Interviewer: One arginine stands out at this site, the fourth in an unbroken run of five. What protein does it belong to?

Designer: A bacterial toxin of the BrnT family, our target. Every structure and outcome here is a computer prediction, with no experiment to confirm it.

Interviewer: The target sequence is: MFTWDITKAITNHKKHGVSFEEATTIFVDADALDGDDLRHSAHERRRRRIGRSLSGRILFVVYTIRRRGHEKETIRLISARQASRKERQAYTGLAN

The starting antibody Fv is: VH: QVQLQQPGAEVVKPGASVRLSCKASGYNFNRYQQNWVKQRPGQGLEWIGNILEPLGFRNHNEKFKSKATLTADTSSSTAYMQLSSLTSDDSAVYYCARPPTRKQGNDYWGQGTTLTVSS VL: DVQMTQSPASLSVSVGETVTITCRASENVLLTLAWYQQKQGKSPQLLVYATSKADAGVPSRFSGSGSGTQYSLKINSLQSEDFGSYYCQHHLLRDRTFGSGTKLEIK

Predicted starting complex, target first:
């Protein structure tokens, strides 16, 4: 289901205050925003997701989807942080 | 009030390209993903993809990845879908829609554009 | 990609009957299912989102339920205005696949 580099998860948690365990919980959010990074994903399968975690925070998560042989696709977390104000505004649908 | 305005009809020749438009009003275009949906006569709905331009978010149904190119003009609150290398299988009604998000619960659809690919 | 199997494909029923339409997903869609009604010649209209939440103004006779890979839309005491086509759609991750549809016809 979910995978990640343990060293990156520790570094990410120290830098951003977001565990990858919490980050996985945004993937059950029906209102999450998901999409390719156009500037980056022209070459890469990297994806971005903005969603509400089970703890109530709005997170910005970078991830990839991987398929190995005949197994189902897995989600590999790359980074996670709290969403910026602009990203939260997009998620909530509020206008300035 | 939220509105999504689409041209009613387009007639094009096989092999050509067409750009369909969806002009939004009554809400903040930059805060919502804009979806595109295909429906051939007498058939079901097919999701094509969506776009959220200010964040650079795009998603495509794999079936349509090479057929449809999604863009938007945030200054005019208009989403665009370009369909390339048209064949008779592309003759359909194409809807734009704002998805059911934000707990307000309301969904908004354009009237649809009827595309006819005719020799 | 998640495959959506909707059943029945068509159903002929009378006003006042209770109808259940089902969608099965090829994998767990985590309660991200929506239901739409489409009347002939019109755009689709949202009935239910997030599996069981009714959209504003939707009559109480419509209810959604389910979990995992199995989801249902129930219409209690069918009214004449309920005839048309019904579609499910999941919202898992980036994918927004519709079910194949159910045509609800008057007997």
């Amino acid at each position: 289901m979910f995978t990640w580099d343990i060293t990156k998860a520790i570094t990410n948690h120290k830098k951003h205050g977001v565990s990858f365990e919490e980050a996985t919980t945004i993937f059950v959010d029906a209102d999450a925003l998901d999409g390719d990074d156009l500037r980056h994903s022209a070459h890469e399968r990297r994806r971005r997701r903005i969603g509400r975690s089970l703890s109530g925070r709005i997170l910005f998560v970078v991830y990839t989807i991987r398929r190995r042989g005949h197994e189902k696709e897995t989600i590999r977390l790359i980074s996670a942080r709290q969403a910026s104000r602009k990203e939260r505004q997009a998620y909530t649908g509020l206008a300035n | 009030q939220v509105q999504l305005q689409q041209p009613g009809a387009e007639v094009v020749k096989p092999g050509a390209s067409v750009r369909l438009s969806c002009k939004a009003s009554g809400y903040n275009f930059n805060r919502y993903q804009q979806n595109w949906v295909k429906q051939r006569p007498g058939q079901g709905l097919e999701w094509i993809g969506n776009i959220l331009e200010p964040l650079g978010f795009r998603n495509h149904n794999e079936k349509f990845k090479s057929k449809a190119t999604l863009t938007a003009d945030t200054s005019s609150s208009t989403a665009y879908m370009q369909l390339s290398s048209l064949t008779s299988d592309d003759s359909a009604v194409y809807y734009c829609a704002r998805p059911p998000t934000r707990k307000q619960g309301n969904d908004y659809w354009g009237q649809g554009t009827t595309l006819t690919v005719s020799s | 990609d998640v495959q959506m199997t909707q059943s029945p494909a068509s159903l002929s029923v009378s006003v006042g009957e209770t109808v259940t339409i089902t969608c099965r997903a090829s994998e767990n869609v985590l309660l991200t299912l929506a239901w739409y009604q489409q009347k002939q010649g019109k755009s689709p209209q949202l009935l239910v989102y997030a599996t069981s939440k009714a959209d504003a103004g939707v009559p109480s006779r419509f209810s959604g339920s389910g979990s995992g890979t199995q989801y249902s839309l129930k219409i209690n005491s069918l009214q004449s205005e309920d005839f048309g086509s019904y579609y499910c759609q999941h919202h898992l991750l980036r994918d927004r696949t519709f079910g194949s549809g159910t045509k609800l016809e008057i007997k």

Numbering is sequential along each chain. Where does the binder sit?

Designer: That arginine is target R48. Heavy-chain CDR-H2 lies against it and the strand from L33 to D36, CDR-H1 and CDR-H3 approach the target's C-terminal end, and light-chain CDR-L3 meets F27 and R47. Each variant is compared with the reference, the best design so far.

Interviewer: Does heavy-chain R31P with light-chain R94Q improve on the starting reference?

Designer: No, predicted binding is on a par. Heavy-chain R31, in CDR-H1, rests against target G93 and L94, and proline gives that up. Light-chain Q94, in CDR-L3, stays against target R47 without arginine's like charge. A loss and a gain may cancel, or neither may matter much.

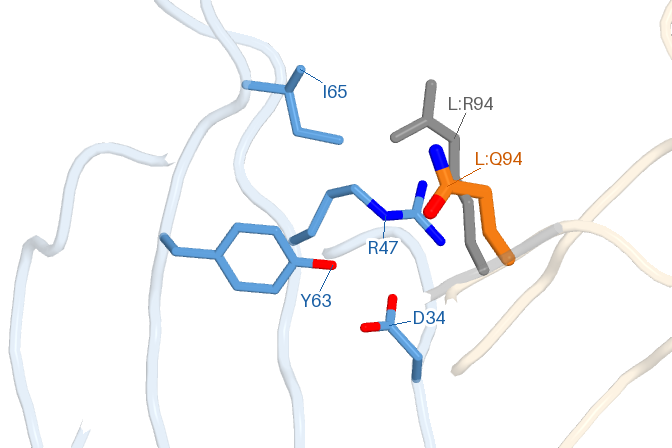
Light-chain R94Q near target D34, R47, Y63 and I65, with the old side chain gray, the new one orange and target residues blue. These views use one predicted model apiece and draw its polar contacts as dashes; some don't hold up in repeat predictions, and the text doesn't count them.

Interviewer: Weaker or stronger: the binder with heavy-chain R31K/P100D?

Designer: Predicted to be far weaker. The complex has no reliable placement, so there are no new contacts to read. Heavy-chain P100 has no lasting target contact, but proline may hold CDR-H3 in shape. The two substitutions can't be separated.

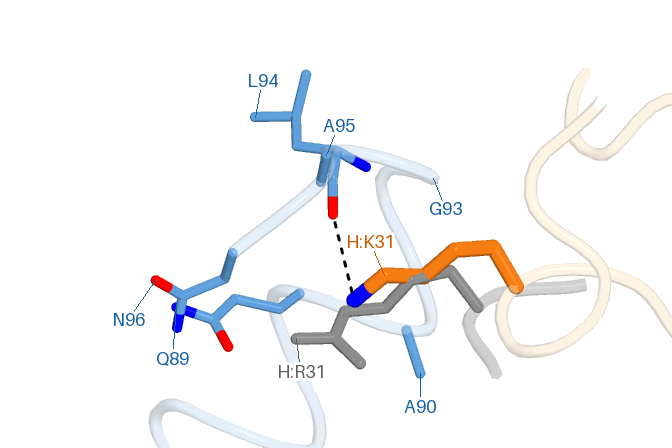
Heavy-chain R31K beside target Q89, G93 and L94.

Interviewer: What does heavy-chain R31F alone do to target engagement?

Designer: Probably nothing. The ring keeps target G93 and L94 and adds Q89 and A95, yet the wider contact brings no predicted gain. The arginine's charge seems dispensable.

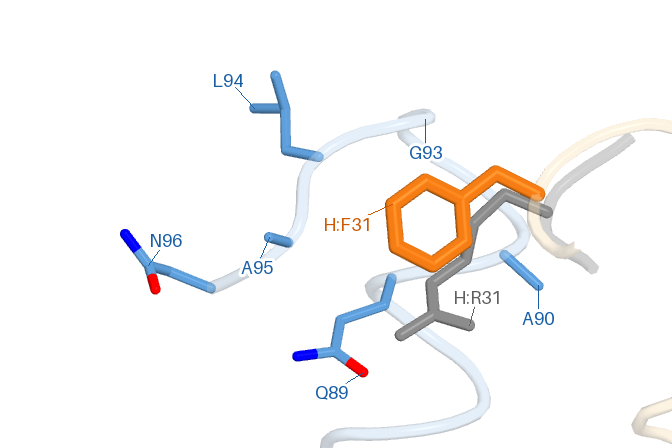
Heavy-chain R31F beside target Q89, G93, L94 and A95.

Interviewer: Is heavy-chain F57M an upgrade?

Designer: No, a predicted downgrade. This CDR-H2 phenylalanine lies across target L33, D34, G35, R48 and I50. With methionine the binding position becomes uncertain. A flexible chain presumably can't replace a flat ring spread over backbone and arginine.

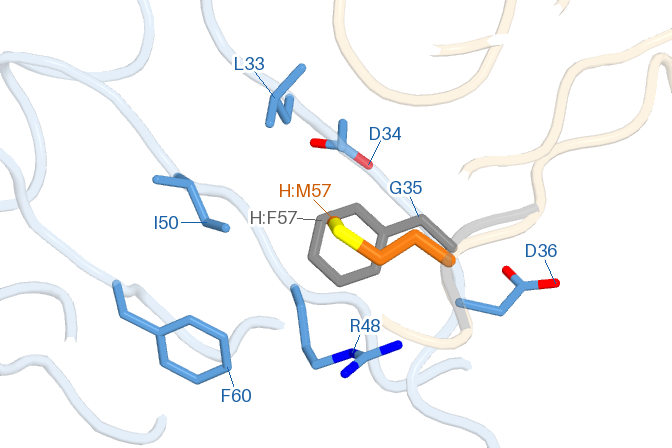
Heavy-chain F57M among target L33, D34, G35, R48 and I50.

Interviewer: Does heavy-chain L55I improve affinity?

Designer: No, predicted affinity is steady. The leucine, also in CDR-H2, touches target A90 and hydrogen-bonds to R48 through its backbone. Isoleucine loses that bond but lies along K86, E87 and A90, while heavy-chain R58 leaves target L38. It looks like an even trade.

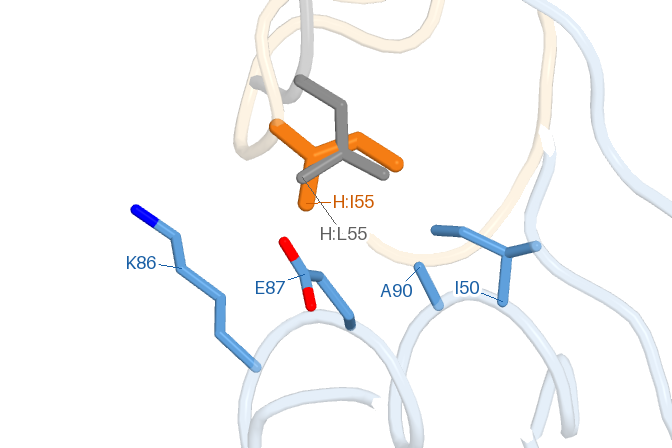
Heavy-chain L55I near target I50, K86, E87 and A90.

Interviewer: Characterise the outcome of light-chain L93K/R94L.

Designer: Severely impaired binding is predicted, with no dependable pose. Light-chain L93 sits against target F27 and I75, and R94 against target R47. Lysine on that hydrophobic patch is a plausible culprit, but neither substitution appears alone.

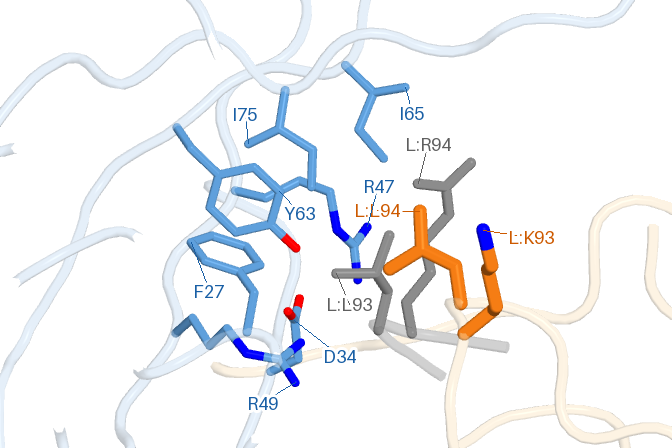
Light-chain L93K/R94L near target F27, R47, Y63 and I75.

Interviewer: Against the reference, does heavy-chain Y32E/R58Y bind better?

Designer: No, it is computed to be about level. Heavy-chain position 32 has no persistent target contact either way. Y58 loses arginine's contact with target L38 but keeps the backbone-to-backbone hydrogen bond with D36, which likely explains the tolerance. Light-chain R94 also comes near another positive charge, target R67.

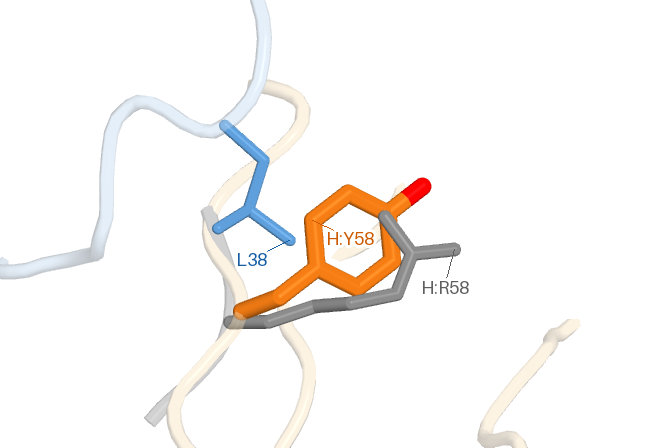
Heavy-chain R58Y beside target L38.

Interviewer: Weaker or stronger with heavy-chain T101K?

Designer: Much stronger, in the prediction. The CDR-H3 threonine only grazes target D31. Lysine reaches along Y91, T92 and G93 and hydrogen-bonds to the backbone of A90. That is the C-terminal end of a helix, where free carbonyls suit a positive group, so it may act as a cap. Heavy-chain N59 also gains a bond to target D36's backbone, and heavy-chain Q104 meets target L94. This variant becomes the reference.

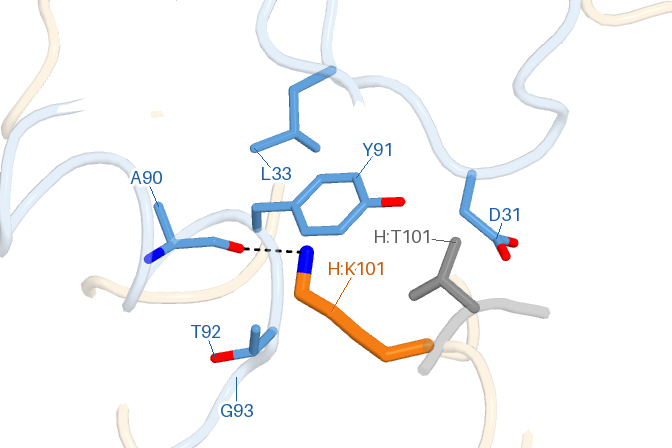
Heavy-chain T101K with target D31, A90, Y91, T92 and G93.

Interviewer: Predict the consequence of adding heavy-chain Q104K.

Designer: Probably no change in engagement. Glutamine and lysine both lean on target L94 from CDR-H3, and the added charge finds no partner. The reference stays.

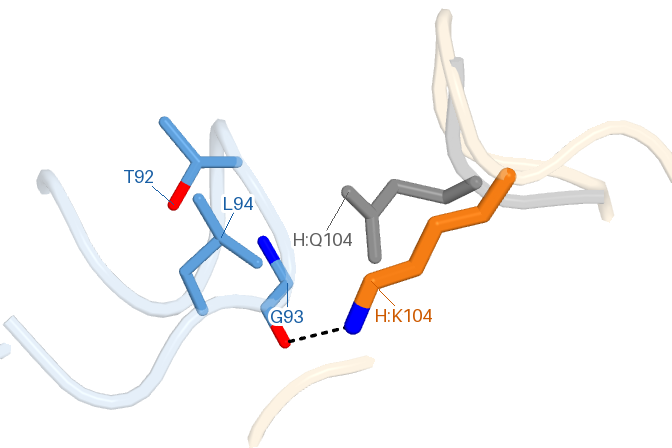
Heavy-chain Q104K near target T92, G93 and L94.

Interviewer: Would heavy-chain R31L be an upgrade?

Designer: Yes, a predicted upgrade, and the new reference. By now the arginine touches target Q89, G93, L94 and A95 and bonds to L94's backbone. Leucine drops that bond and A95 but picks up A90. Heavy-chain Y32 gains target G93, while heavy-chain Q104 loses L94. A compact hydrophobic side chain may fit the helix end more snugly, though the contacts alone don't settle it.

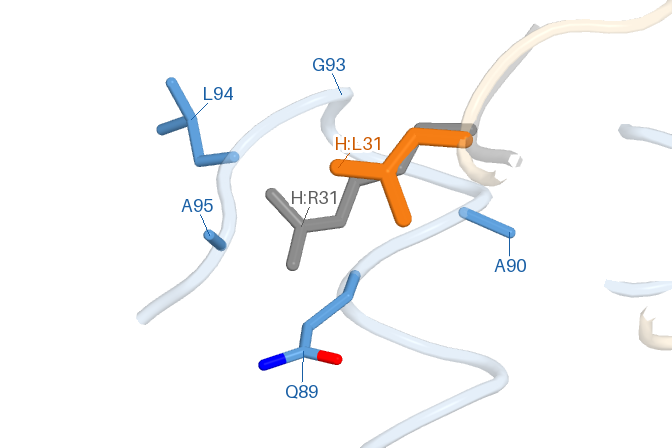
Heavy-chain R31L against target Q89, A90, G93 and L94.

Interviewer: Is affinity any better with heavy-chain F57L?

Designer: No, predicted affinity drops. Leucine keeps target G35 and R48 but lets go of L33, D34 and I50, so it seems too small for this surface. Light-chain R94 loses its contact with target D34 and a salt bridge it has in this reference with D36. Heavy-chain N59 swaps target D36 for R47, and light-chain L93 gains target I75, evidently without making up the loss.

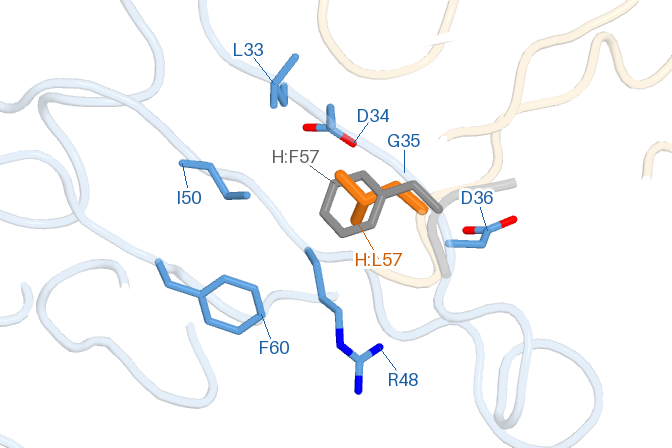
Heavy-chain F57L among target L33, D34, G35, R48 and I50.

Interviewer: How would you characterise heavy-chain F57D?

Designer: Greatly impaired binding, as modelled. Aspartate forms a salt bridge with target R48, but the ring's packing is gone, as are the backbone hydrogen bonds from heavy-chain L55 and G56 to R48. Heavy-chain R102 also leaves target D31. Pairing with the arginine's charge apparently can't replace covering the surface around it.

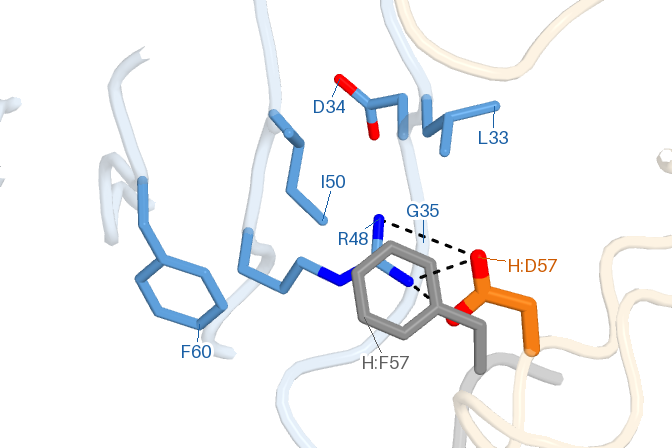
Heavy-chain F57D with target L33, G35, R48 and I50.

Interviewer: Does heavy-chain L31M/G56S improve binding over the reference?

Designer: No, predicted binding declines. Methionine trades target A90 for A95, and serine keeps glycine's backbone bond to R48. Heavy-chain N59 gains a bond to target R47, but heavy-chain Y32 loses target G93 and light-chain R94 loses its salt bridge. Methionine may fit less well, or serine may strain the CDR-H2 turn; either could be responsible.

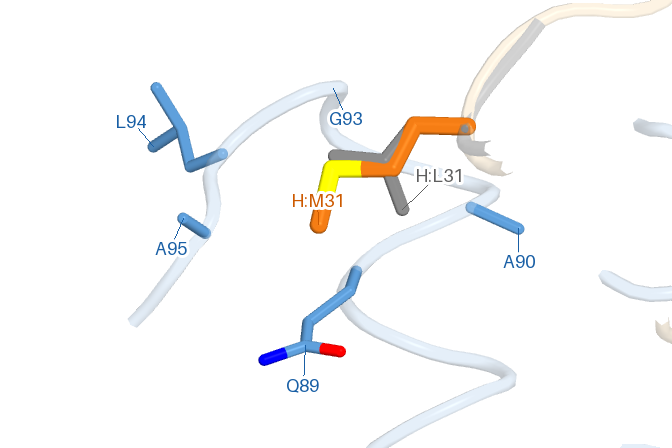
Heavy-chain L31M beside target Q89, A90, G93, L94 and A95.

Interviewer: Weaker or stronger: light-chain L30I/R94W?

Designer: Stronger, by prediction, and both substitutions enter the reference. Light-chain position 30, in CDR-L1, just brushes target F27 either way. Tryptophan gives up the salt bridge with target D36, but keeps D34 and R47, reaches I65 and removes the like charge beside R47. Heavy-chain N59 switches from target D36 to R47, and heavy-chain Y32 leaves target G93. An aromatic face suits an arginine neighbour, so I suspect the tryptophan, but it isn't isolated.

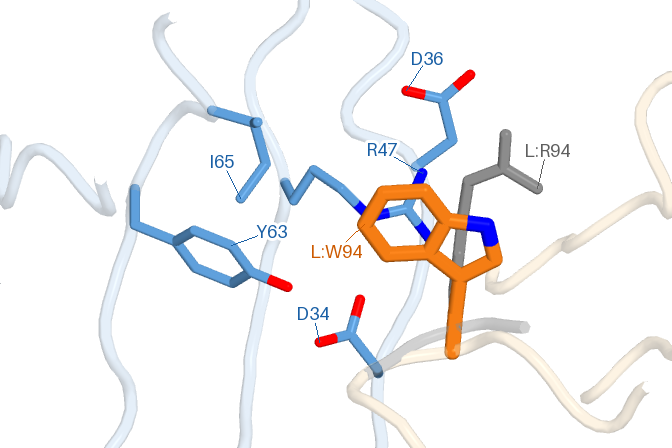
Light-chain R94W with target D34, D36, R47, Y63 and I65.

Interviewer: What does heavy-chain F57L do to engagement in this background?

Designer: Probably no change this time. Leucine still loses target L33 and I50, but holds D34 along with G35 and R48. Light-chain W94, which also touches D34, may steady the region enough to tolerate a smaller side chain. The reference keeps phenylalanine.

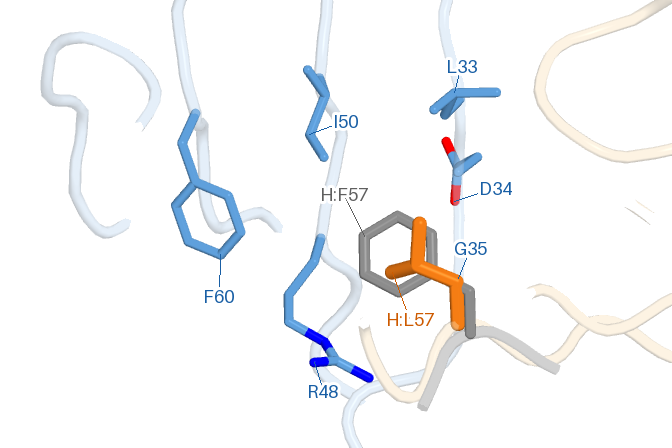
Heavy-chain F57L in the updated reference, near target L33, D34, G35, R48 and I50.

Interviewer: And is heavy-chain Q104K an upgrade here?

Designer: No, more of a predicted sidegrade. Glutamine now only skims target G93 and L94, and lysine makes no lasting contact, so little seems to be at stake.

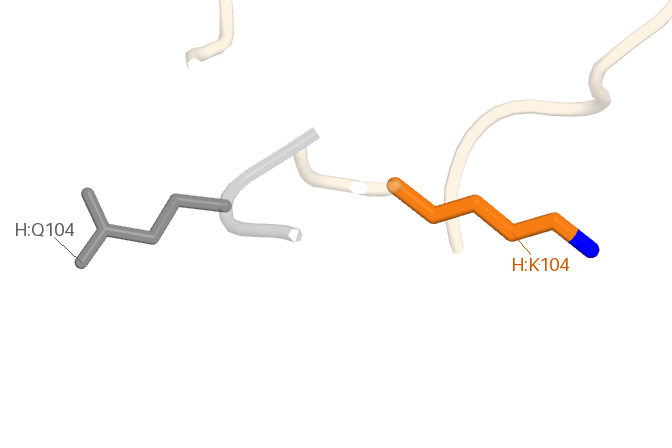
Heavy-chain Q104K with the old binder laid onto the new pose, and no target residue close enough to be drawn.

Interviewer: Does affinity improve with heavy-chain L52S?

Designer: No, computed affinity falls. This CDR-H2 leucine has only glancing contact with target L33 and A90, and serine has none. Yet heavy-chain L31 loses target L94 and heavy-chain Q33 loses target L33, suggesting that the leucine props up its neighbours. New contacts, from heavy-chain R58 to target L38 and heavy-chain Q104 to target A30 and D31, don't compensate.

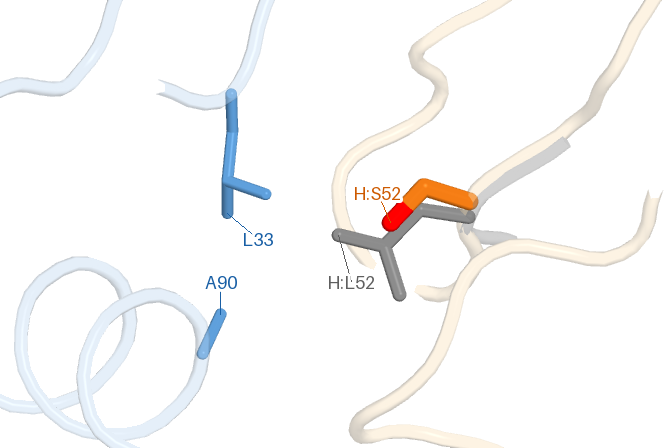
Heavy-chain L52S near target L33 and A90.

Interviewer: Which design comes out best overall?

Designer: The one with heavy-chain R31L/T101K and light-chain L30I/R94W. It is predicted to bind far better than the start, and its modelled interface is confident.

Its sequence is: VH: QVQLQQPGAEVVKPGASVRLSCKASGYNFNLYQQNWVKQRPGQGLEWIGNILEPLGFRNHNEKFKSKATLTADTSSSTAYMQLSSLTSDDSAVYYCARPPKRKQGNDYWGQGTTLTVSS VL: DVQMTQSPASLSVSVGETVTITCRASENVILTLAWYQQKQGKSPQLLVYATSKADAGVPSRFSGSGSGTQYSLKINSLQSEDFGSYYCQHHLLWDRTFGSGTKLEIK

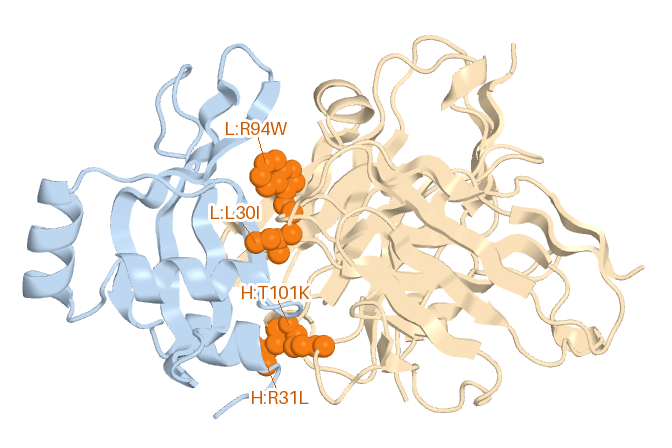
The whole final complex, with the target pale blue, the binder pale orange and side chains that differ from the start as orange spheres.

Interviewer: So what does this target want from a binder?

Designer: The predictions favor a broad ring at heavy-chain 57, covering target L33 to G35, R48 and I50. Around it, heavy-chain 55 and 56 offer backbone bonds to target R48, and heavy-chain 58 pairs with D36's backbone. At the target's helix end, they favor lysine at heavy-chain 101, bonding to A90's backbone, and leucine at heavy-chain 31. On the light chain, they favor leucine at 93 against target F27 and probably tryptophan at 94, across target D34, R47 and I65.

They argue against methionine or aspartate at heavy-chain 57, where leucine at best breaks even, and against shrinking heavy-chain L52 to serine. Charges at heavy-chain 100 and light-chain 93 are suspect, though seen only in paired substitutions. Despite the target's many arginines, the modelled gains come with close packing and backbone hydrogen bonds rather than new salt bridges.